# Reading the interface of a minibinder for RNA exonuclease 4

The target is the exonuclease domain of RNA exonuclease 4 from Aspergillus fumigatus. The site is a stretch of loop and a neighbouring helical patch.

Target sequence: KYVAMDCEMVGVGPNPDNDSALARVSIVNFNGEQVYDSYVRPKEMITDWRTHVSGISPKHMAEARSLEQVQKDVAEILDGRILVGHAVSNDLDALLLGHPKRDIRDTSKHPPYRKIAGGGSPRLKILASEFLGLNIQDGAHSSVEDAKATMLLYRRDKEAFER

Starting binder, 93 residues: QPLLTAAEMLARLDELAIAVYEAWYRAAQSSSSSSSDSDEDAAKFAELMELIEALIDAIESGSISSETAQERLAYLEDKAREYARKFRRRRSR

Co-folded model of the target and the binder:
């Protein structure tokens, strides 16, 4: 069974340019259907909302779950599943979670997709446009939309990922 | 009070939302209050954010006159000050 995950981050504490924390997590299934989407209340005070990119503003903290609850929820969803993501090690770090390396499929590390970036780390927006014909992240990012795009990028080239 | 443009009112509403969030956050971190006090603080925070967002939406859609929007902005600024005042009382002796 497969899931794709994407996160949004905000700046926290006295040095928000250097310190990021998780503020949203979205998970979709193999068919791109949402199975989880929650705002997250960071442990430190948000001091740079990064709204233009993150789409997160103070109102979302009213409906946010605690980091501890989100960690528990996400860990239960990921357990025993193949995790698809884009630079997903960063998302796992923000959640303070691990996942077996053999069960991770990272679109940012896929050699055919890296060719688009000249061998570097490809941007999800570029991959979605080039390979799916989708215009995502037009404005603030949506982690649900990004997770779905990431799953489609995996599915599109699944045989190559699984070799 | 001079008449504010829509852009000026929206900027003040964004600043107000941040200020209310920061007041709520600091109170939650510095207080060892009961869970019922914490729930009441969170419920009031959610109420204020909902009202702020509703006014932002109304200004952006043009569904409210500038005069009425400015009156509601002043009301929300007063409510935010009242909310923050509760936490200053806890510190002041």
């Amino acid at each position: 069974k497969y899931v794709a995950m994407d996160c949004e981050m905000v700046g926290v504490g006295p040095n928000p340019d250097n310190d990021s924390a998780l503020a949203r997590v979205s998970i979709v299934n193999f068919n791109g259907e949402q199975v989880y989407d929650s705002y997250v209340r960071p442990k430190e005070m948000i001091t740079d909302w990064r709204t233009h990119v993150s789409g997160i503003s103070p109102k979302h903290m009213a409906e946010a779950r605690s980091l501890e609850q989100v960690q528990k929820d996400v860990a239960e969803i990921l357990d025993g599943r193949i995790l698809v993501g884009h630079a997903v090690s960063n998302d796992l770090d923000a959640l303070l979670l691990g996942h077996p390396k053999r069960d991770i499929r990272d679109t940012s590390k896929h050699p055919p997709y890296r060719k688009i970036a000249g061998g570097g780390s490809p941007r999800l927006k570029i991959l979605a446009s080039e390979f799916l014909g989708l215009n995502i992240q037009d404005g603030a990012h949506s982690s649900v939309e990004d997770a779905k795009a990431t799953m489609l990028l995996y599915r599109r080239d699944k045989e190559a990922f699984e070799r | 009070q001079p008449l504010l443009t829509a852009a000026e009112m929206l900027a003040r509403l964004d600043e107000l939302a941040i200020a209310v969030y920061e007041a709520w956050y600091r109170a939650a971190q510095s207080s060892s209050s009961s869970s019922s006090d914490s729930d009441e603080d969170a419920a009031k925070f959610a109420e204020l954010m909902e009202l702020i967002e509703a006014l932002i939406d109304a200004i952006e859609s043009g569904s409210i006159s500038s005069e009425t929007a400015q009156e509601r902005l002043a009301y929300l600024e007063d409510k935010a000050r009242e909310y923050a005042r509760k936490f200053r009382r806890r510190r002041s002796r």

The target's loops contribute R41, P42, K43, E44, M45, I46, W49 and S57, and its helical patch P58, K59, M61 and A62. Binder helix 1 initially lies mainly along the loop, while helix 2 meets the patch. All structures and outcomes here are computer predictions, not measurements.

Edits always refer to the binder, and each design is compared with the parent sequence, the best one so far.

## Design 1: Y25W and E53F

Q: What follows from Y25W in helix 1 and E53F in helix 2?

A: The pair is predicted to improve binding, and this becomes the parent sequence. W25 gives up tyrosine's hydrogen bonds to the backbone of target K43 and M45, but rests against K43, E44 and M45. F53 trades a salt bridge with target K59 for packing against S57 and K59. Nonpolar contact, including with lysine's hydrocarbon stem, may outweigh the lost polar bonds, though neither edit can be credited alone.

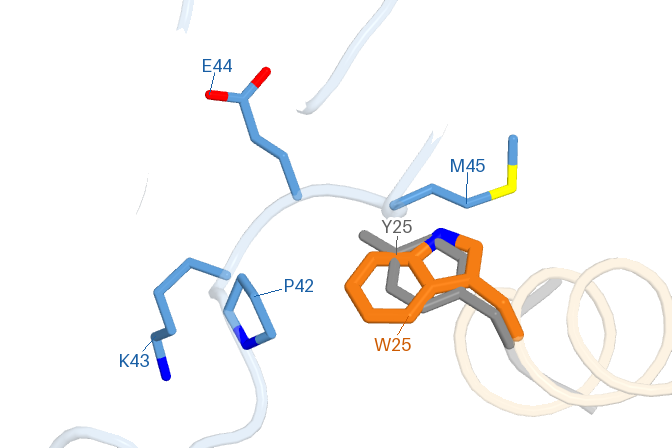
Y25W beside target P42, K43, E44 and M45, with the old side chain gray, the new one orange and target residues blue. Only one of the repeated predictions is pictured each time, with dashes for its possible hydrogen bonds; only those that persist from model to model count as bonds in the text.

## Design 2: A17W, Y21I and W24E

Q: How does helix 1 respond to A17W, Y21I and W24E?

A: The design ranks far lower and is dropped. In the parent sequence, A17 meets target P58, and W24 grazes target R41 and M61. Y21 nestles among target M45, I46, W49 and M61 and hydrogen-bonds to the I46 backbone. The variant cannot be placed reliably, so crowding at 17 and the loss of aromatic rings are only possible causes.

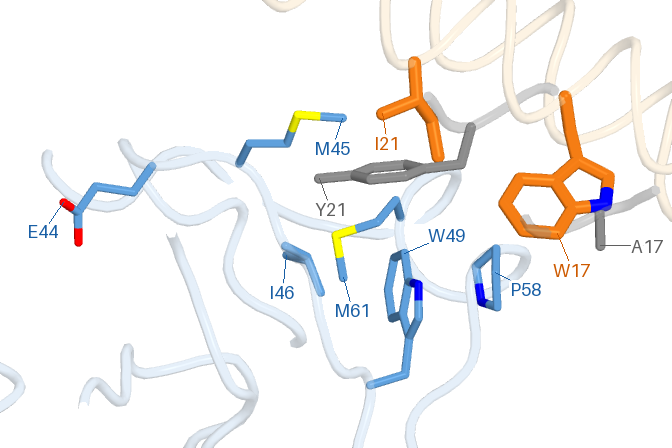
Y21I and A17W with target E44, M45, I46, W49, P58 and M61.

## Design 3: E71A and F87I

Q: What do E71A and F87I in helix 3 do?

A: They are predicted to be tolerated, and the parent sequence stays. Neither position keeps contact with the target before or after, which may be why removing a charge and a ring matters little.

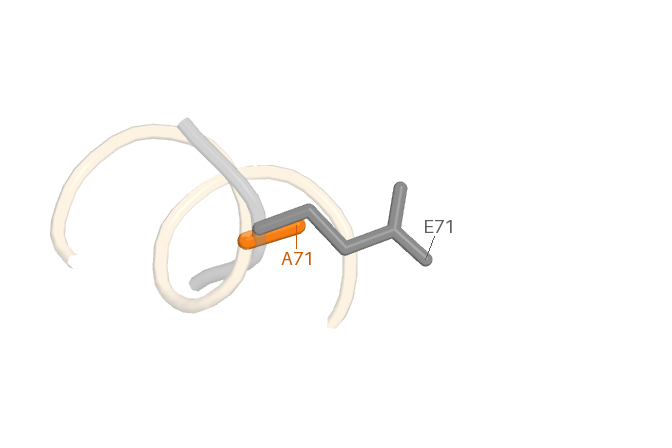
E71A, with no target residue near enough to draw.

## Design 4: Y21F and F53Y

Q: Y21F removes a hydroxyl and F53Y adds one. What is the result?

A: The design is predicted to bind more weakly and is set aside. F21 still touches target I46, W49 and M61, but loses M45 and the hydrogen bond to I46. Y53 keeps target K59 but loses S57. The hydroxyl at 21 plausibly pins the ring to the loop, although either edit could be responsible.

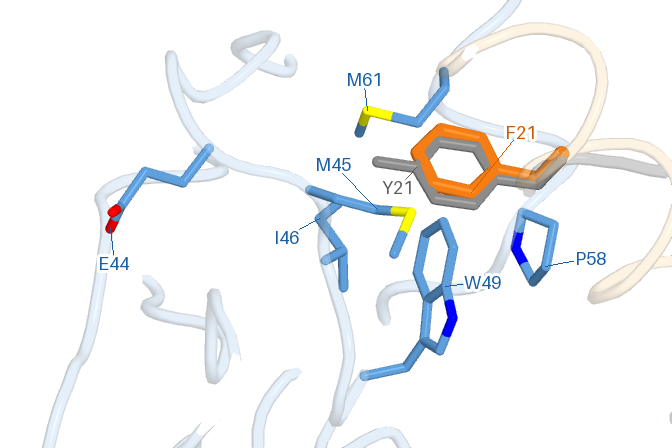
Y21F with target E44, M45, I46, W49, P58 and M61.

## Design 5: I18L, Y21L and F53H

Q: How do I18L, Y21L and F53H fare together?

A: They are predicted to be very damaging and are not kept. No trustworthy bound arrangement emerges. In the parent sequence, I18 on helix 1 only brushes target W49 and P58, so suspicion falls more on the other edits. Leucine lacks Y21's ring and hydroxyl, and histidine offers target S57 and K59 a smaller, more polar ring than F53.

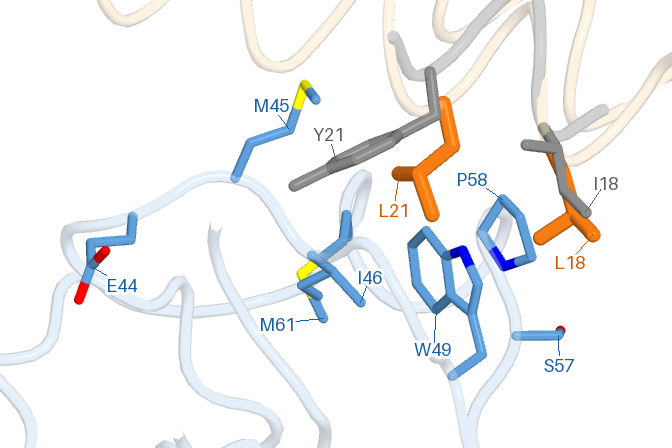
Y21L and I18L, laid onto the earlier design's pose, with target E44, M45, I46, W49, S57, P58 and M61.

## Design 6: I18Q, W25F and A28L

Q: What comes of I18Q, W25F and A28L along helix 1?

A: This design is predicted to bind more tightly and becomes the parent sequence. Where isoleucine made only glancing contact, the Q18 amide hydrogen-bonds to target W49 and the I46 backbone. F25 keeps tryptophan's contacts with target K43, E44 and M45. L28 reaches target R41, which alanine did not, and the unedited W24 settles against target M61. Both polar bonds and added packing may contribute.

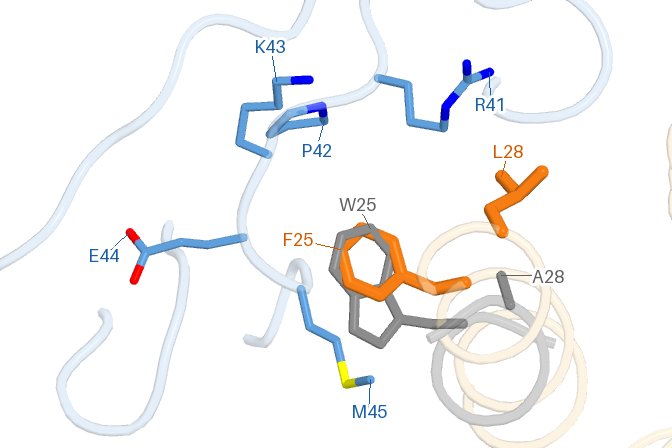
W25F and A28L with target R41, P42, K43, E44 and M45.

## Design 7: S35P and M49A

Q: What is the effect of S35P and M49A in helix 2?

A: The design ranks lower, so the parent sequence stands. Binder M49 spans target P58 and K59, whereas the short alanine reaches only K59. Position 35 has no lasting target contact in either form. Lost nonpolar cover over target P58 is a likely cause, though proline could also disturb the helix.

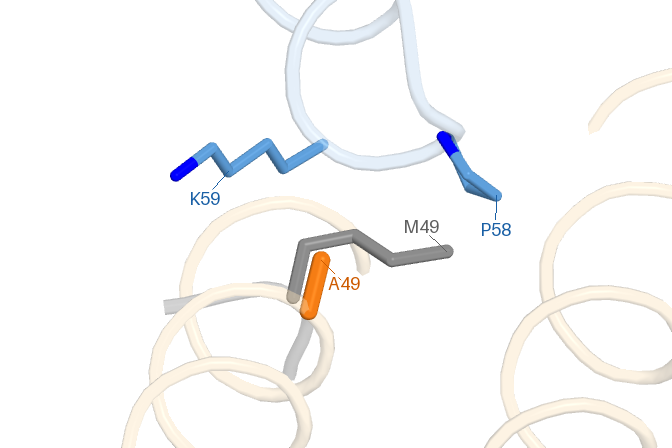
M49A with target P58 and K59.

## Design 8: A17D, E22M and E50S

Q: How do A17D and E22M in helix 1 combine with E50S in helix 2?

A: They are predicted to impair binding and are discarded. Position 17 still meets target P58, 22 still meets target M45, and 50 stays off the interface, but F25 loses target K43. One inference is that aspartate's charge is poorly accommodated against the nonpolar proline ring.

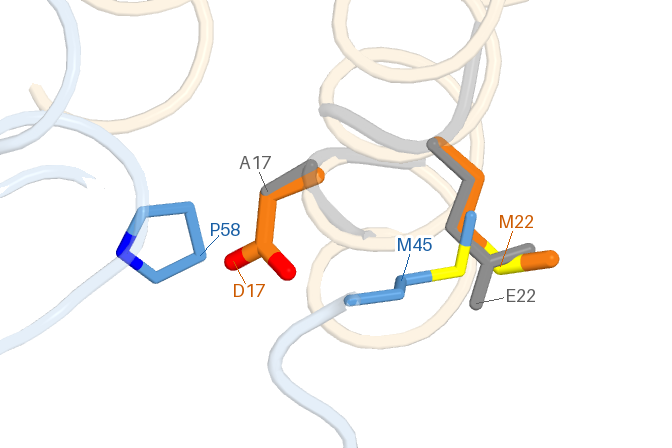
A17D and E22M with target M45 and P58.

## Design 9: A42T and Y83F

Q: Where do A42T in helix 2 and Y83F in helix 3 leave the design?

A: It ranks about level with the parent sequence, which is retained. The larger T42 gains contact with target A62, while F25 loses target K43. Position 83 engages the target in neither form. These shifts may cancel, or each may matter little.

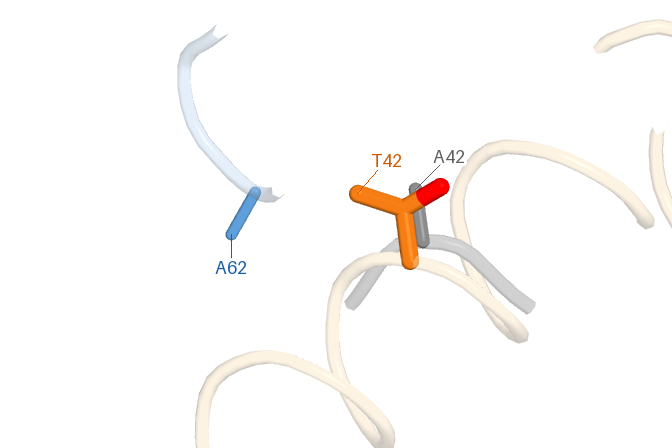
A42T with target A62.

## Design 10: L13A and M49A

Q: What happens when L13A in helix 1 accompanies M49A?

A: Binding is predicted to be much weaker, and neither edit is kept. A49 again holds target K59 but loses P58. Position 13 has no stable target contact either way, so contacts do not explain the larger drop than in design 7. Leucine may support the binder's own fold.

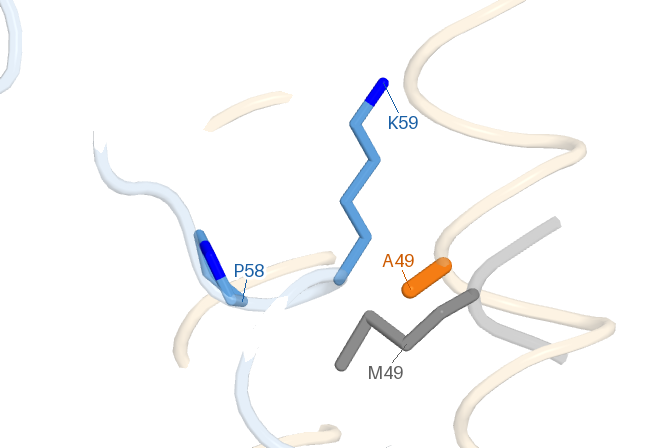
M49A beside target P58 and K59.

## Design 11: Q18A, F25L and A46G

Q: How does the binder fare with Q18A, F25L and, in helix 2, A46G?

A: It ranks far lower, and the edits are dropped. Its placement is too uncertain to assign new contacts. Alanine cannot make Q18's hydrogen bonds, and leucine lacks the flat face F25 presents to target K43, E44 and M45. Binder A46 only skims target A62, but glycine might loosen helix 2. Any of these could contribute.

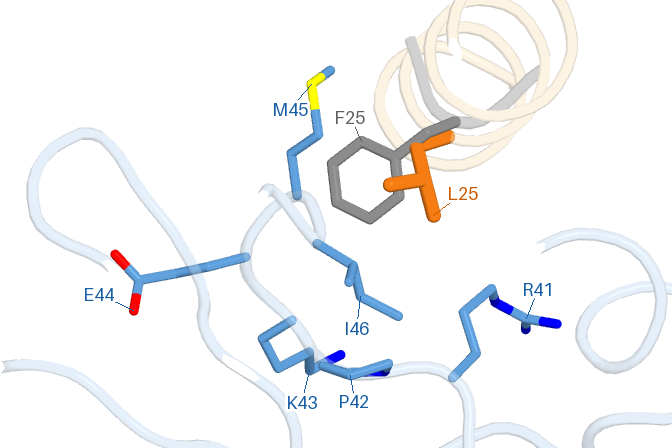
F25L, laid onto the earlier design's pose, with target R41, P42, K43, E44, M45 and I46.

## Design 12: A17D, M49A and F53H

Q: What do A17D, M49A and F53H produce?

A: The set is predicted to impair binding severely and is not adopted. D17 remains against target P58, A49 has no persistent target contact, and H53 keeps target K59 while losing S57 and P58. The unedited binder F45 also loses target M61 and A62, suggesting that helix 2 loosens its hold on the helical patch.

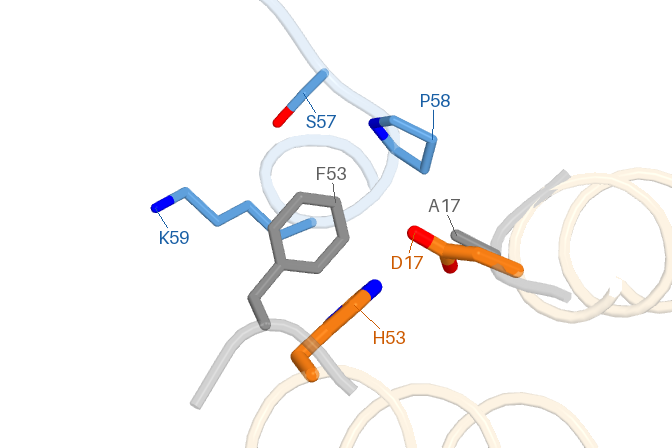
F53H and A17D with target S57, P58 and K59.

## Design 13: E50S and F87I

Q: What changes with E50S and F87I?

A: Predicted binding is essentially unchanged, and the parent sequence stays. Neither the old nor the new side chains engage the target consistently, so the charge at 50 and the ring at 87 appear dispensable.

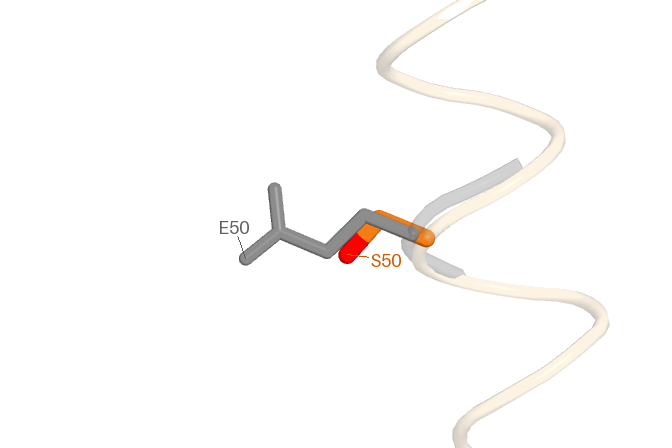
E50S, with no target residue close enough to show.

## Design 14: F25Y, R26A and A46I

Q: How do F25Y and R26A in helix 1 work with A46I?

A: They are predicted to be highly damaging and are left behind. Y25 regains hydrogen bonds to the backbone of target K43 and M45, and lies against E44 and M45 but no longer K43. A26 loses arginine's contact with target M45, while the new isoleucine presses on target A62. Burying a hydroxyl, uncovering methionine or wedging in a branched side chain could each be costly. Added hydrogen bonds do not guarantee a higher rank.

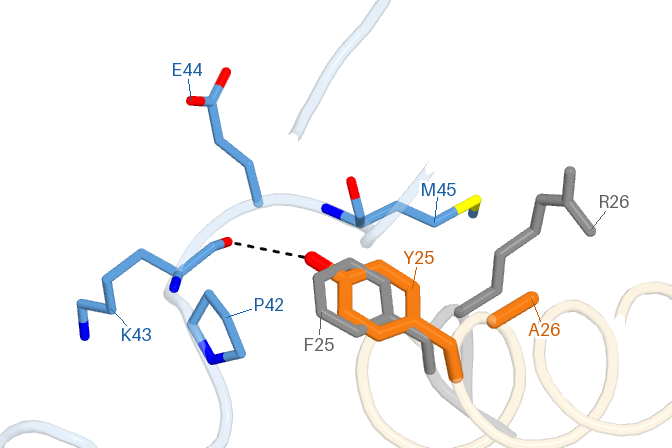
F25Y and R26A with target P42, K43, E44 and M45.

## Design 15: A17D and E50S

Q: What is the outcome of pairing A17D with E50S?

A: The design ranks lower and is not carried forward. D17 touches target P58 as alanine does, and position 50 remains off the interface. Because E50S is tolerated in design 13, A17D is the likely cause, perhaps because its carboxylate sheds water without gaining a polar partner.

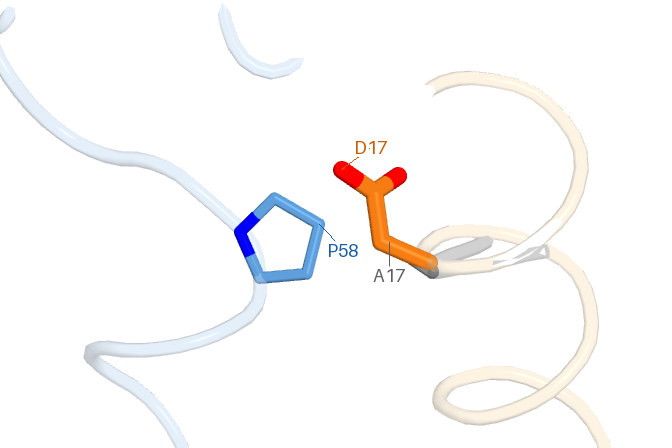
A17D with target P58.

## Design 16: F45W and M49A

Q: How does helix 2 respond to F45W and M49A?

A: The design is predicted to bind far more weakly and is rejected. Position 45 loses target M61 and A62, position 49 loses target P58 and K59, and F53 slips off target S57. Tryptophan may fit poorly where phenylalanine sat, compounding the loss of methionine, though it is not tested alone.

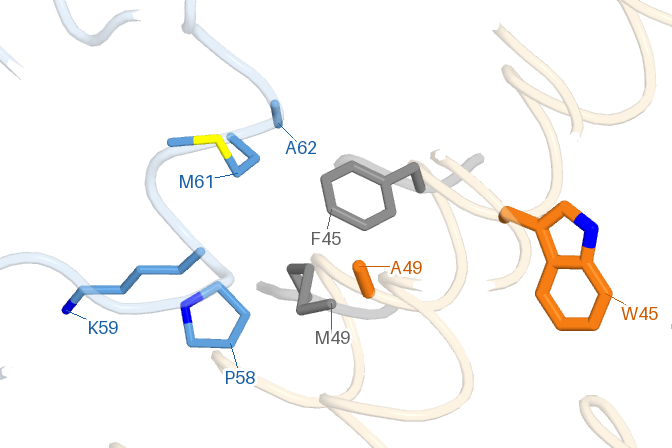
F45W and M49A with target P58, K59, M61 and A62.

## The resulting binder

Design 6 is the best overall and ranks far higher than the start. It carries I18Q, Y25F, A28L and E53F, and its interface is predicted with confidence.

Final sequence: QPLLTAAEMLARLDELAQAVYEAWFRALQSSSSSSSDSDEDAAKFAELMELIFALIDAIESGSISSETAQERLAYLEDKAREYARKFRRRRSR

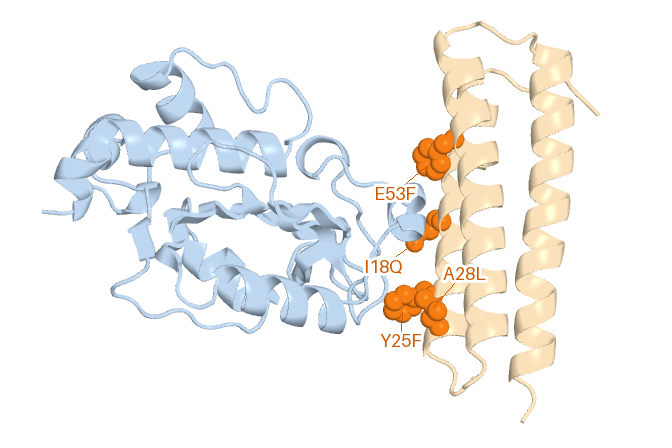
The whole final complex, with the target pale blue, the binder pale orange and side chains that differ from the start as orange spheres.

## What this target wants

Along the target's loop, the predictions favor tyrosine at binder position 21 and glutamine at 18, both hydrogen-bonded to the backbone of target I46. They also favor an aromatic ring without a hydroxyl at 25 and leucine at 28 against target R41. In support, binder E22 and R26 flank target M45, W24 covers target R41 and M61, and Q29 hydrogen-bonds to the backbone of target K43.

At the helical patch, they favor nonpolar binder side chains: small A17 against target P58, F45 on target M61 and A62, and M49 and F53 over target P58 and K59. Binder positions 42, 50, 71, 83 and 87 accept the edits tried.

Since the edits come in groups, individual preferences remain inferences. With that caution, the predictions argue against replacing Y21, putting aspartate at 17, trimming M49 to alanine, enlarging F45 or making the ring at 53 more polar.